Scientist: The target is an archaeal DUF371 domain-containing protein: MEITIVGTGHKNINATHKTTLEITKEPYLTPTGDCIVGINIDKSMVDFSEEIREKIRSSDKIIVEIIVGDLKETIVGKGHKDLILNHPTDIVIRKSNFICPRTLIINADKSANDLNREIVERLKKGENLIFKIIIL

The starting minibinder is: SRRRRRRRRLRRLARELRRIAQRFRRNGIDPKKDPQAKEELEDSLGYFKRLKDLLLLDGDTDDFGEEDAAYNELASFQ

Co-folded model of the target and the binder:
């Protein structure tokens, strides 16, 4: 099962947050948003079906692919039974096991700081990103 | 409007920050020693700052006194 979300880069993306990675529907970004790697996303977790939410909650392996042009970053984490998965604007990947309404997956092997810097530089130039959620 | 919706979100978040701070006090939780509490605190304060930054960019000149007080109350655990 696969969900594809499309967003845009922004000149203020720095992708330096050590424990999280975030995408958002908000249309602009200040430098303080150091976990955010994509803005203007076309859908958020509020748009998931309940079937999708249950598959995420029950999965012990979820793959997120971040694709910018011909570059790809792969992030692996897991679901959890307590994930809420209905936030209207924000989607957060966490290395930790912290769950809040914005959390998509926990125990991820990568955060914003771990992204290939070439991907980050293209995002800073405003290139689009594809955020693919693959539920195994 | 978008600005008014964001202002309401900031007020709700301020109330949540106070609830988090109260829980920390009542249960003797020290975020410097509890990694989950530290993450909850930093995530909530960061989200607050981001919403407030967006309001300021939209030209909101309203008084943020109560919301800033909630922020400072939780931030005092750092």
């Amino acid at each position: 099962m696969e969900i594809t979300i499309v967003g845009t880069g922004h000149k203020n993306i720095n992708a330096t947050h050590k424990t999280t990675l975030e995408i958002t529907k908000e249309p602009y970004l200040t430098p303080t948003g150091d976990c955010i790697v994509g803005i203007n996303i076309d859908k958020s977790m509020v748009d998931f079906s309940e079937e999708i939410r249950e598959k995420i909650r029950s999965s012990d392996k979820i793959i997120v692919e971040i694709i910018v042009g011909d570059l790809k970053e792969t992030i692996v984490g897991k679901g959890h039974k307590d994930l809420i998965l209905n936030h209207p604007t924000d989607i957060v990947i966490r290395k930790s096991n912290f769950i809040c309404p914005r959390t998509l997956i926990i125990n991820a092997d990568k955060s914003a700081n771990d992204l290939n810097r070439e991907i980050v530089e293209r995002l800073k130039k405003g290139e689009n990103l594809i955020f693919k959620i693959i539920i195994l | 409007s978008r600005r008014r919706r964001r202002r309401r979100r900031l007020r709700r978040l301020a109330r949540e920050l106070r609830r988090i701070a109260q829980r920390f006090r009542r249960n003797g939780i020290d975020p410097k020693k509890d990694p989950q509490a530290k993450e909850e605190l930093e995530d909530s304060l960061g989200y607050f700052k981001r919403l407030k930054d967006l309001l300021l960019l939209d030209g909101d000149t309203d008084d943020f006194g109560e919301e800033d007080a909630a922020y400072n109350e939780l931030a005092s655990f750092q």

Colleague: All structures and binding effects here are predicted by computation rather than measured.

Scientist: What does E39->V do to the binder?

Colleague: Computed binding goes down. E39, in the second helix, forms a salt bridge with the target's R94, hydrogen-bonds to S96 and rests against F98. Valine touches S96 and F98, but its hydrocarbon side chain cannot make either polar link. A new hydrogen bond from binder Q36 to target N97 apparently does not compensate.

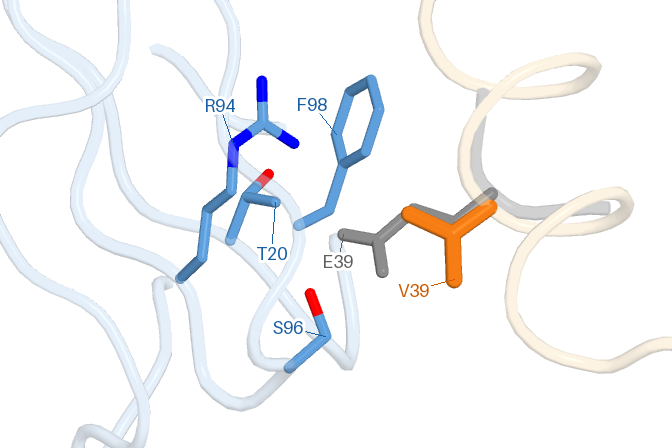
E39->V near target R94, S96 and F98, with the old side chain gray, the new one orange and target residues blue. The close-ups each come from a single predicted structure, whose polar contacts are dashed; the text counts only contacts that most of the models share.

Scientist: What about E39->K/E40->W/D43->E/R50->G?

Colleague: A large predicted loss, with no reliable placement on the target. Lysine brings positive charge toward the target's R94, which may repel it. Glycine removes the side chain that paired with target E22 and D90. Either could hurt, but their effects are mixed with the other replacements.

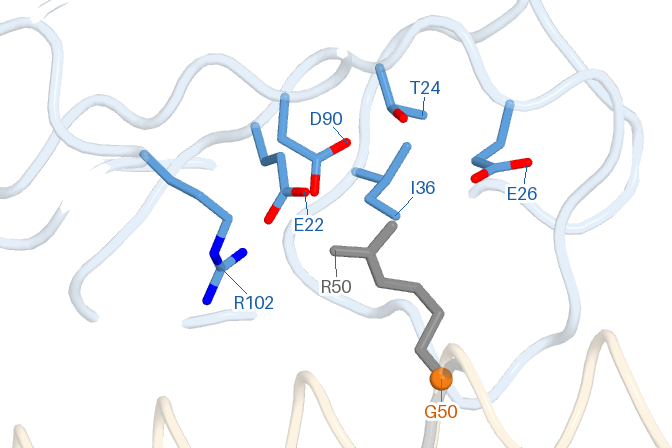
R50->G laid onto the earlier pose, near target E22, I36 and D90.

Scientist: And R9->I/E40->Y/G46->N/L57->K?

Colleague: Computed binding falls. In the first helix, isoleucine gives up the salt bridge to target E26 and only grazes P88. Y40 and K57 keep their predecessors' contacts with target F98 and Y28, while N46 finds no steady partner. Binder Y47 gains a hydrogen bond to target H87, but those from R6 and D58 to target Y28, and D53 to target T32, disappear.

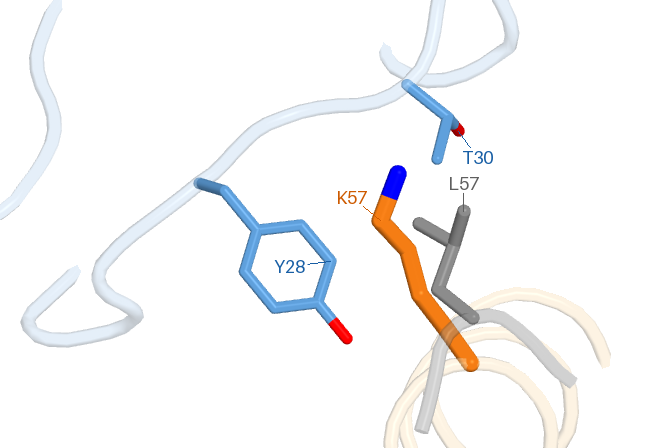
L57->K beside target Y28 and T30.

Scientist: How does E39->L fare alone?

Colleague: Computed binding drops sharply, and the pose becomes uncertain. Like valine, leucine offers neither a charge for the target's R94 nor a hydrogen bond for S96. Both single replacements suggest that hydrophobic contact cannot substitute for glutamate here.

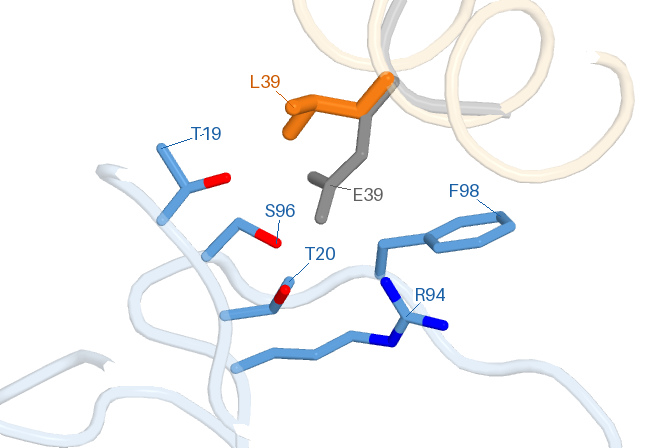
E39->L laid onto the earlier pose, near target R94, S96 and F98.

Scientist: What happens with R6->N/E39->S/D43->Y/L57->A?

Colleague: The predicted loss is large, and no dependable complex emerges. D43, a helical turn from E39, pairs with the target's R94 and R102, so this mutant strips the acids from that positive patch. It also removes the charge facing target E26 at position 6 and shortens the side chain against target Y28 at 57.

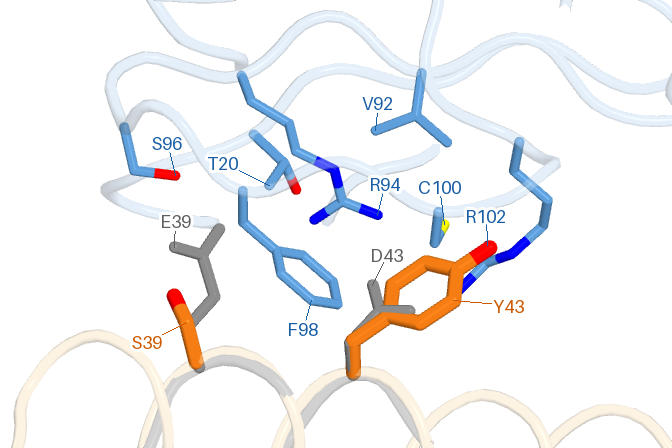
D43->Y and E39->S laid onto the earlier pose, near target R94, F98 and R102.

Scientist: Take E39->Y/D43->E/R50->K.

Colleague: Computed binding goes far down, without a trustworthy pose. Positions 43 and 50 keep their charges, though with different reach and shape. Tyrosine removes the acid at 39, which might be enough to explain the result, so the conservative replacements cannot be judged separately.

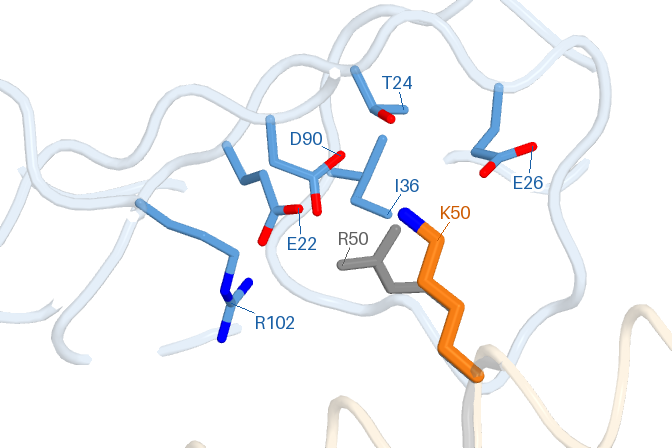
R50->K laid onto the earlier pose, near target E22, D90 and R102.

Scientist: What comes of R6->Q/E40->I/R50->F/D58->N?

Colleague: A predicted loss, with the binder's position in doubt. All these replacements remove a charge. Glutamine cannot reproduce R6's salt bridge to target E26, nor phenylalanine those from R50 to target E22 and D90. Weaker electrostatic pairing is a plausible cause.

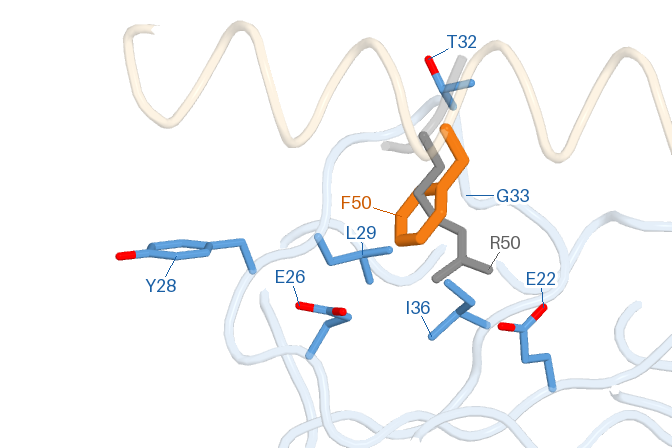
R50->F near target E22, Y28 and I36.

Scientist: How about R9->L/D43->H/D53->E?

Colleague: Computed binding falls steeply, and the new contacts cannot be trusted. Histidine is mostly neutral, probably a poor substitute for aspartate between the target's R94 and R102. The mutant also removes R9's charge near target E26 and lengthens the acid that bonded to T32, so the cause is not isolated.

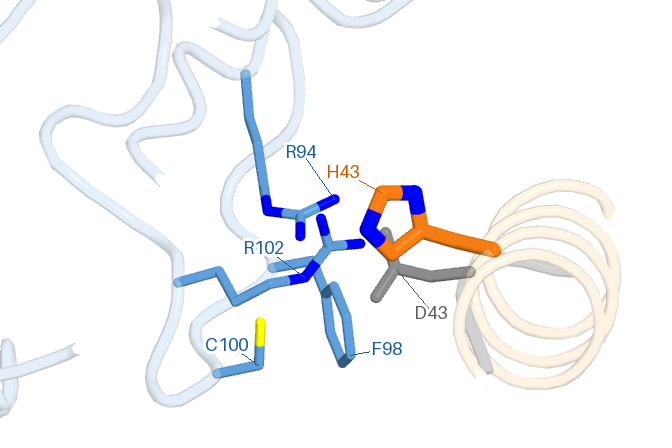
D43->H near target R94, F98 and R102.

Scientist: And R9->N/E39->K/R50->K/L54->S?

Colleague: That brings a large predicted loss and no settled pose. Again a lysine replaces the acid facing target R94. Serine also takes away the leucine surface that lay against target E26 and Y28, so both charge pairing and packing may suffer.

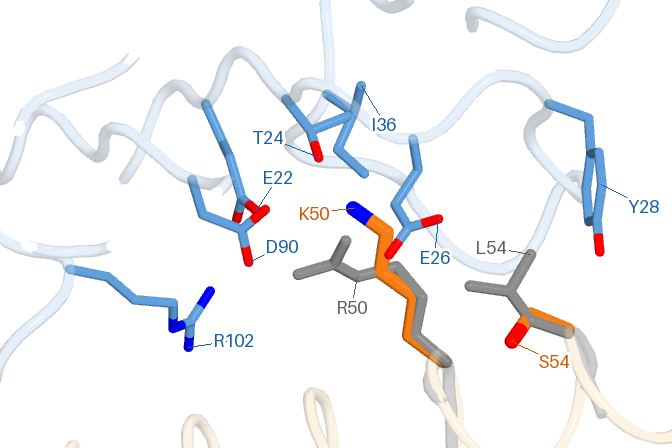
R50->K and L54->S laid onto the earlier pose, near target E22, E26 and Y28.

Scientist: What does R5->T/Q36->N/G46->N/G59->D give?

Colleague: Computed binding goes up, making this the best design so far. None of the replaced residues had a steady target contact, and afterward only N36 brushes the target, at N97. Binder R6 and D58 even lose their hydrogen bonds to target Y28. The contacts do not explain the gain.

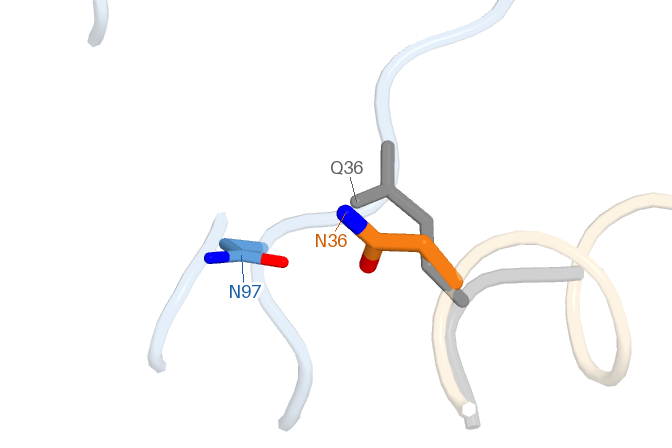
Q36->N beside target N97.

Scientist: Building on that, what about R6->Y/R9->P/D53->Y?

Colleague: There is a predicted loss. Both arginines give up salt bridges with target E26. Y6 still touches and hydrogen-bonds to it, but P9 has no steady contact, and proline may disturb the first helix. Y53 trades a hydrogen bond to target T32 for packing against T30. New contacts from binder R2 to target Y28 seem insufficient to compensate.

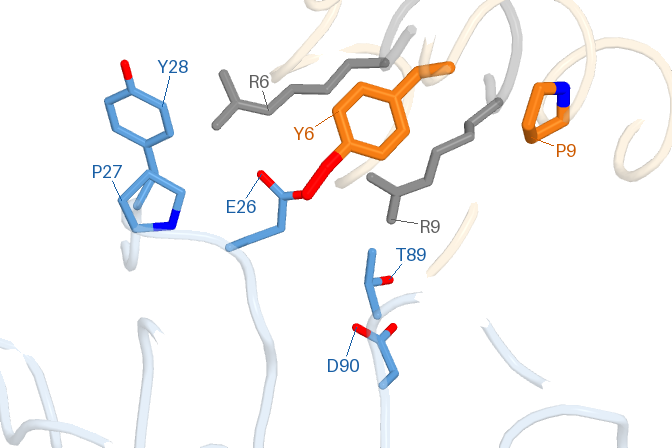
R6->Y and R9->P near target E26, Y28 and T89.

Scientist: How does R9->K/Y47->F/L54->A compare?

Colleague: Computed binding declines. Lysine preserves the salt bridge to target E26, but F47 leaves target R102 and scarcely reaches D90. The small A54 touches target Y28 but no longer E26. Binder R6 also shifts from target E26 to Y28, and D43 loses contact with target F98. Together this suggests a looser fit.

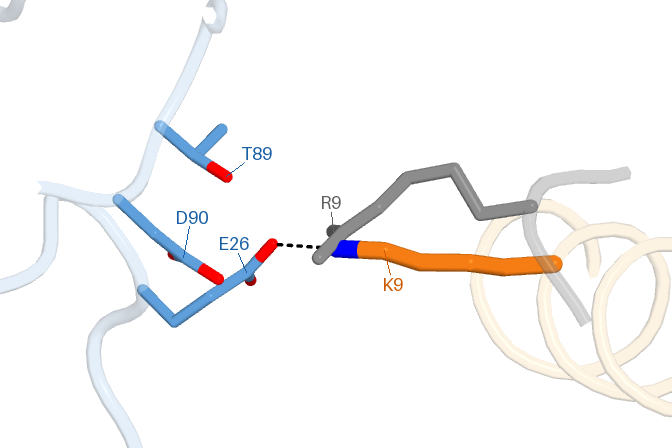
R9->K near target E26, T89 and D90.

Scientist: What is the effect of R6->E/R9->Q/E39->Q?

Colleague: A large predicted loss, with no convincing arrangement of the complex. The arginines paired with target E26 become an acid and a neutral amide, probably turning attraction into repulsion. Glutamine at 39 keeps glutamate's shape but lacks its charge for target R94.

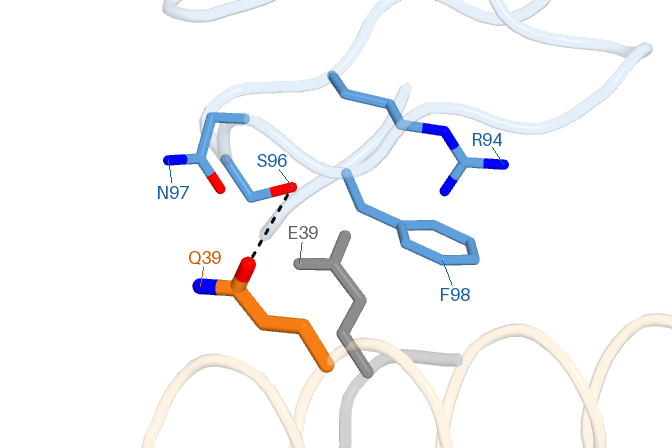
E39->Q near target R94, S96 and F98.

Scientist: And R9->L/D53->Q/D58->A?

Colleague: A predicted gain, and this becomes the best design so far. Leucine exchanges the salt bridge with target E26 for packing against the rings of H87 and P88. Q53 leaves target T32 to lie against Y28. Position 58 has no steady contact before or after, and binder E39 slips off target F98. The new packing may help, though R9->L also appeared in the mutant with D43->H, so it guarantees nothing.

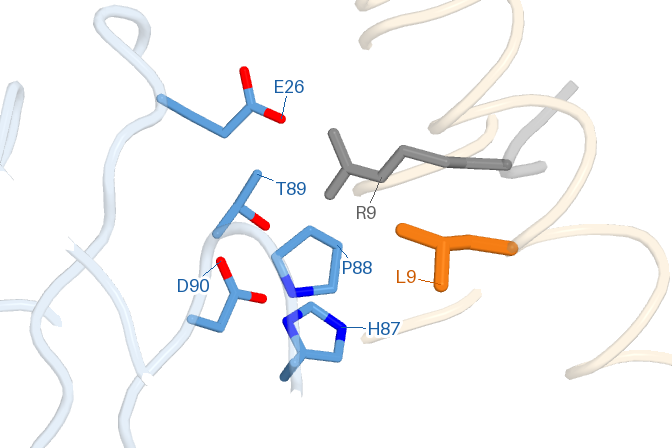
R9->L near target E26, H87 and P88.

Scientist: From there, what does E39->Y/D43->V/L57->W do?

Colleague: Computed binding goes down heavily, leaving the pose unresolved. The acids facing target R94 are gone, along with the pairing to R102. Tryptophan also adds bulk where leucine met target Y28, but the missing charges seem the likelier cause.

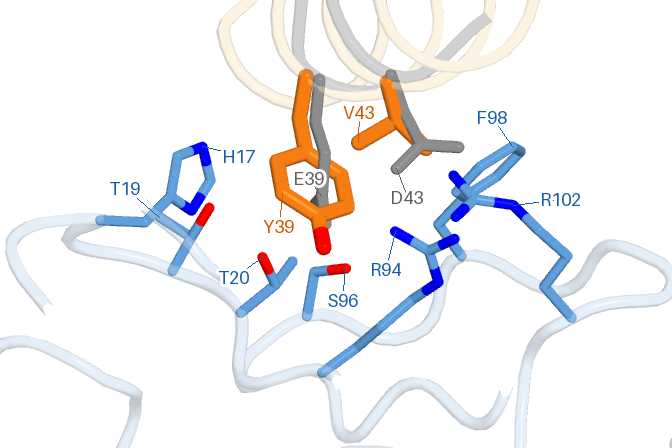
D43->V and E39->Y laid onto the earlier pose, near target R94, F98 and R102.

Scientist: What about just A69->G?

Colleague: Computed binding rises, so this is now the best design so far. Position 69 lies in the third helix, and neither residue contacts the target steadily. Glycine allows more backbone freedom, so an indirect effect is possible, but the contacts offer no explanation.

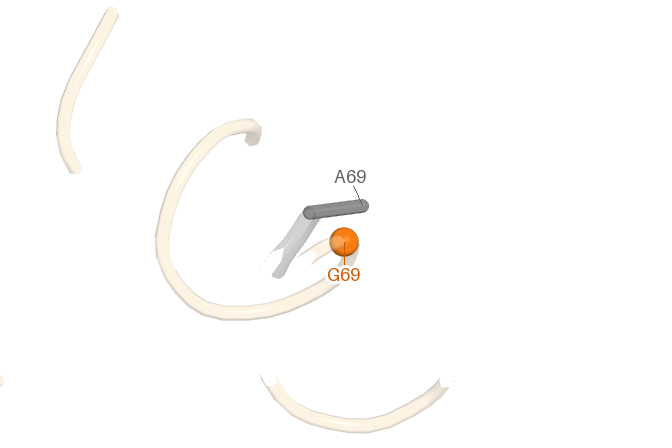
A69->G, with no target residue close enough to be drawn.

Scientist: How does R2->Q/L9->S/E40->L/Y47->F turn out?

Colleague: The predicted loss is large, and the placement is unreliable. In the best design so far, R2 pairs with target E26 and bonds to the K25 backbone, while Y47 hydrogen-bonds to target H87. Glutamine lacks the charge, and phenylalanine the hydroxyl. Serine also removes much of the surface facing target H87 and P88. Any of these could contribute.

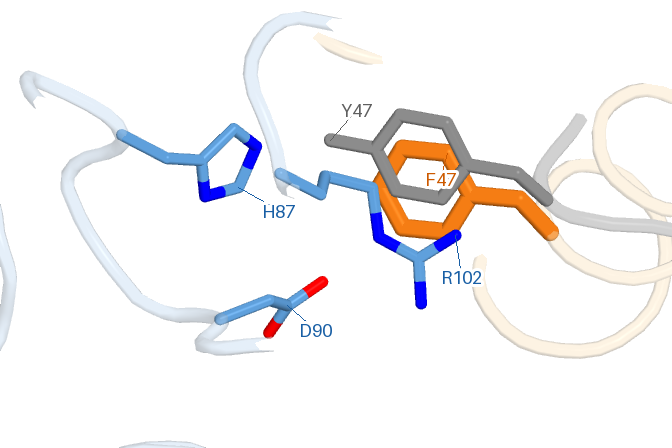
Y47->F near target H87, D90 and R102.

Scientist: And L9->F/E39->F/Y47->W/L57->F?

Colleague: Computed binding drops a long way, with no credible pose. Larger aromatic side chains may crowd the contacts with target H87, P88 and Y28. F39 also cannot hydrogen-bond to target S96, so bulk need not be the cause.

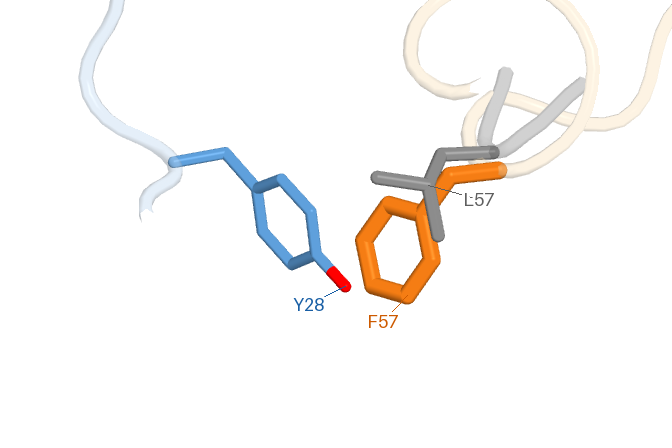
L57->F laid onto the earlier pose, beside target Y28.

Scientist: What happens with L9->R/P35->E/Q53->D/G69->A?

Colleague: A large predicted loss. Positions 9, 53 and 69 revert to their starting residues, and neither 35 nor 69 has a steady contact. R9 links to target E26 and T89, D53 bonds to target T32, and salt bridges return from E39 to target R94 and from R50 to target E22 and D90. However, the binder loses packing against target H87, P88 and Y28, plus R50's hydrogen bond to the Y28 backbone. Those contacts may matter more than the recovered salt bridges.

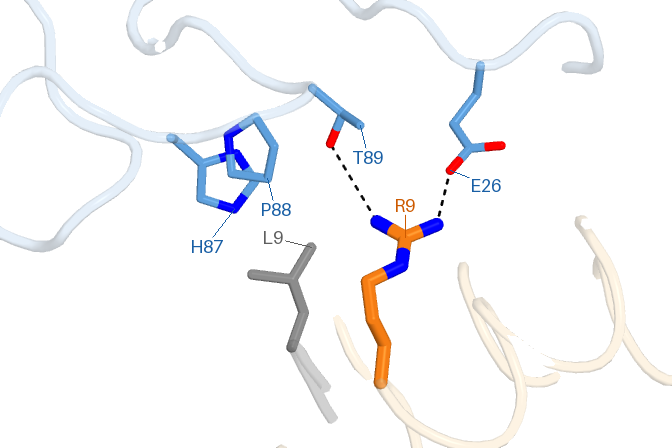
L9->R near target E26, H87, P88 and T89.

Scientist: Which design is best overall?

Colleague: The one carrying R5->T/R9->L/Q36->N/G46->N/D53->Q/D58->A/G59->D/A69->G, with a large predicted gain over the start and a confidently modelled interface.

Its sequence is: SRRRTRRRLLRRLARELRRIAQRFRRNGIDPKKDPNAKEELEDSLNYFKRLKQLLLLADDTDDFGEEDGAYNELASFQ

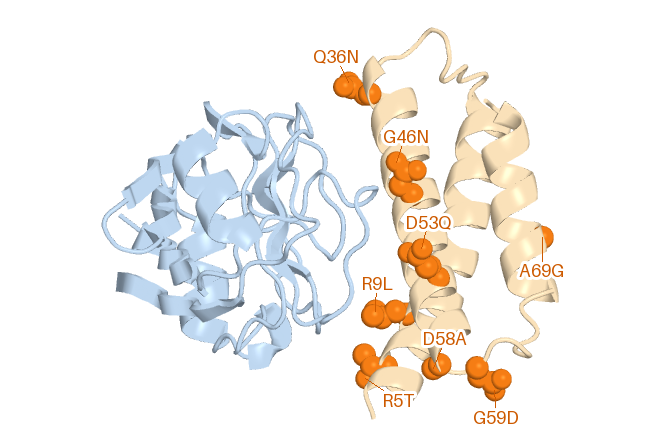
The final complex, with the target pale blue, the binder pale orange and side chains that differ from the start as orange spheres.

Scientist: So what does this target want from a binder?

Colleague: The predictions favor acids at binder positions 39 and 43, facing the target's patch of R94, S96, F98 and R102. In the final design, D43 makes the salt bridges, E39 hydrogen-bonds to S96, and both join E40 against F98.

They also favor arginines at 2 and 6 for target E26, threonine at 5 and leucine at 9 against target P88, and tyrosine at 47 between target H87 and R102. Around target Y28, they favor R50 for its backbone and Q53, L54 and L57 for packing. Most of these preferences come from combined replacements, so they are tentative.

The clearest thing to avoid is valine or leucine at 39. Removing the acid at 43, shrinking L54 and adding aromatic bulk also accompany predicted losses, and extra salt bridges are no assurance of a gain.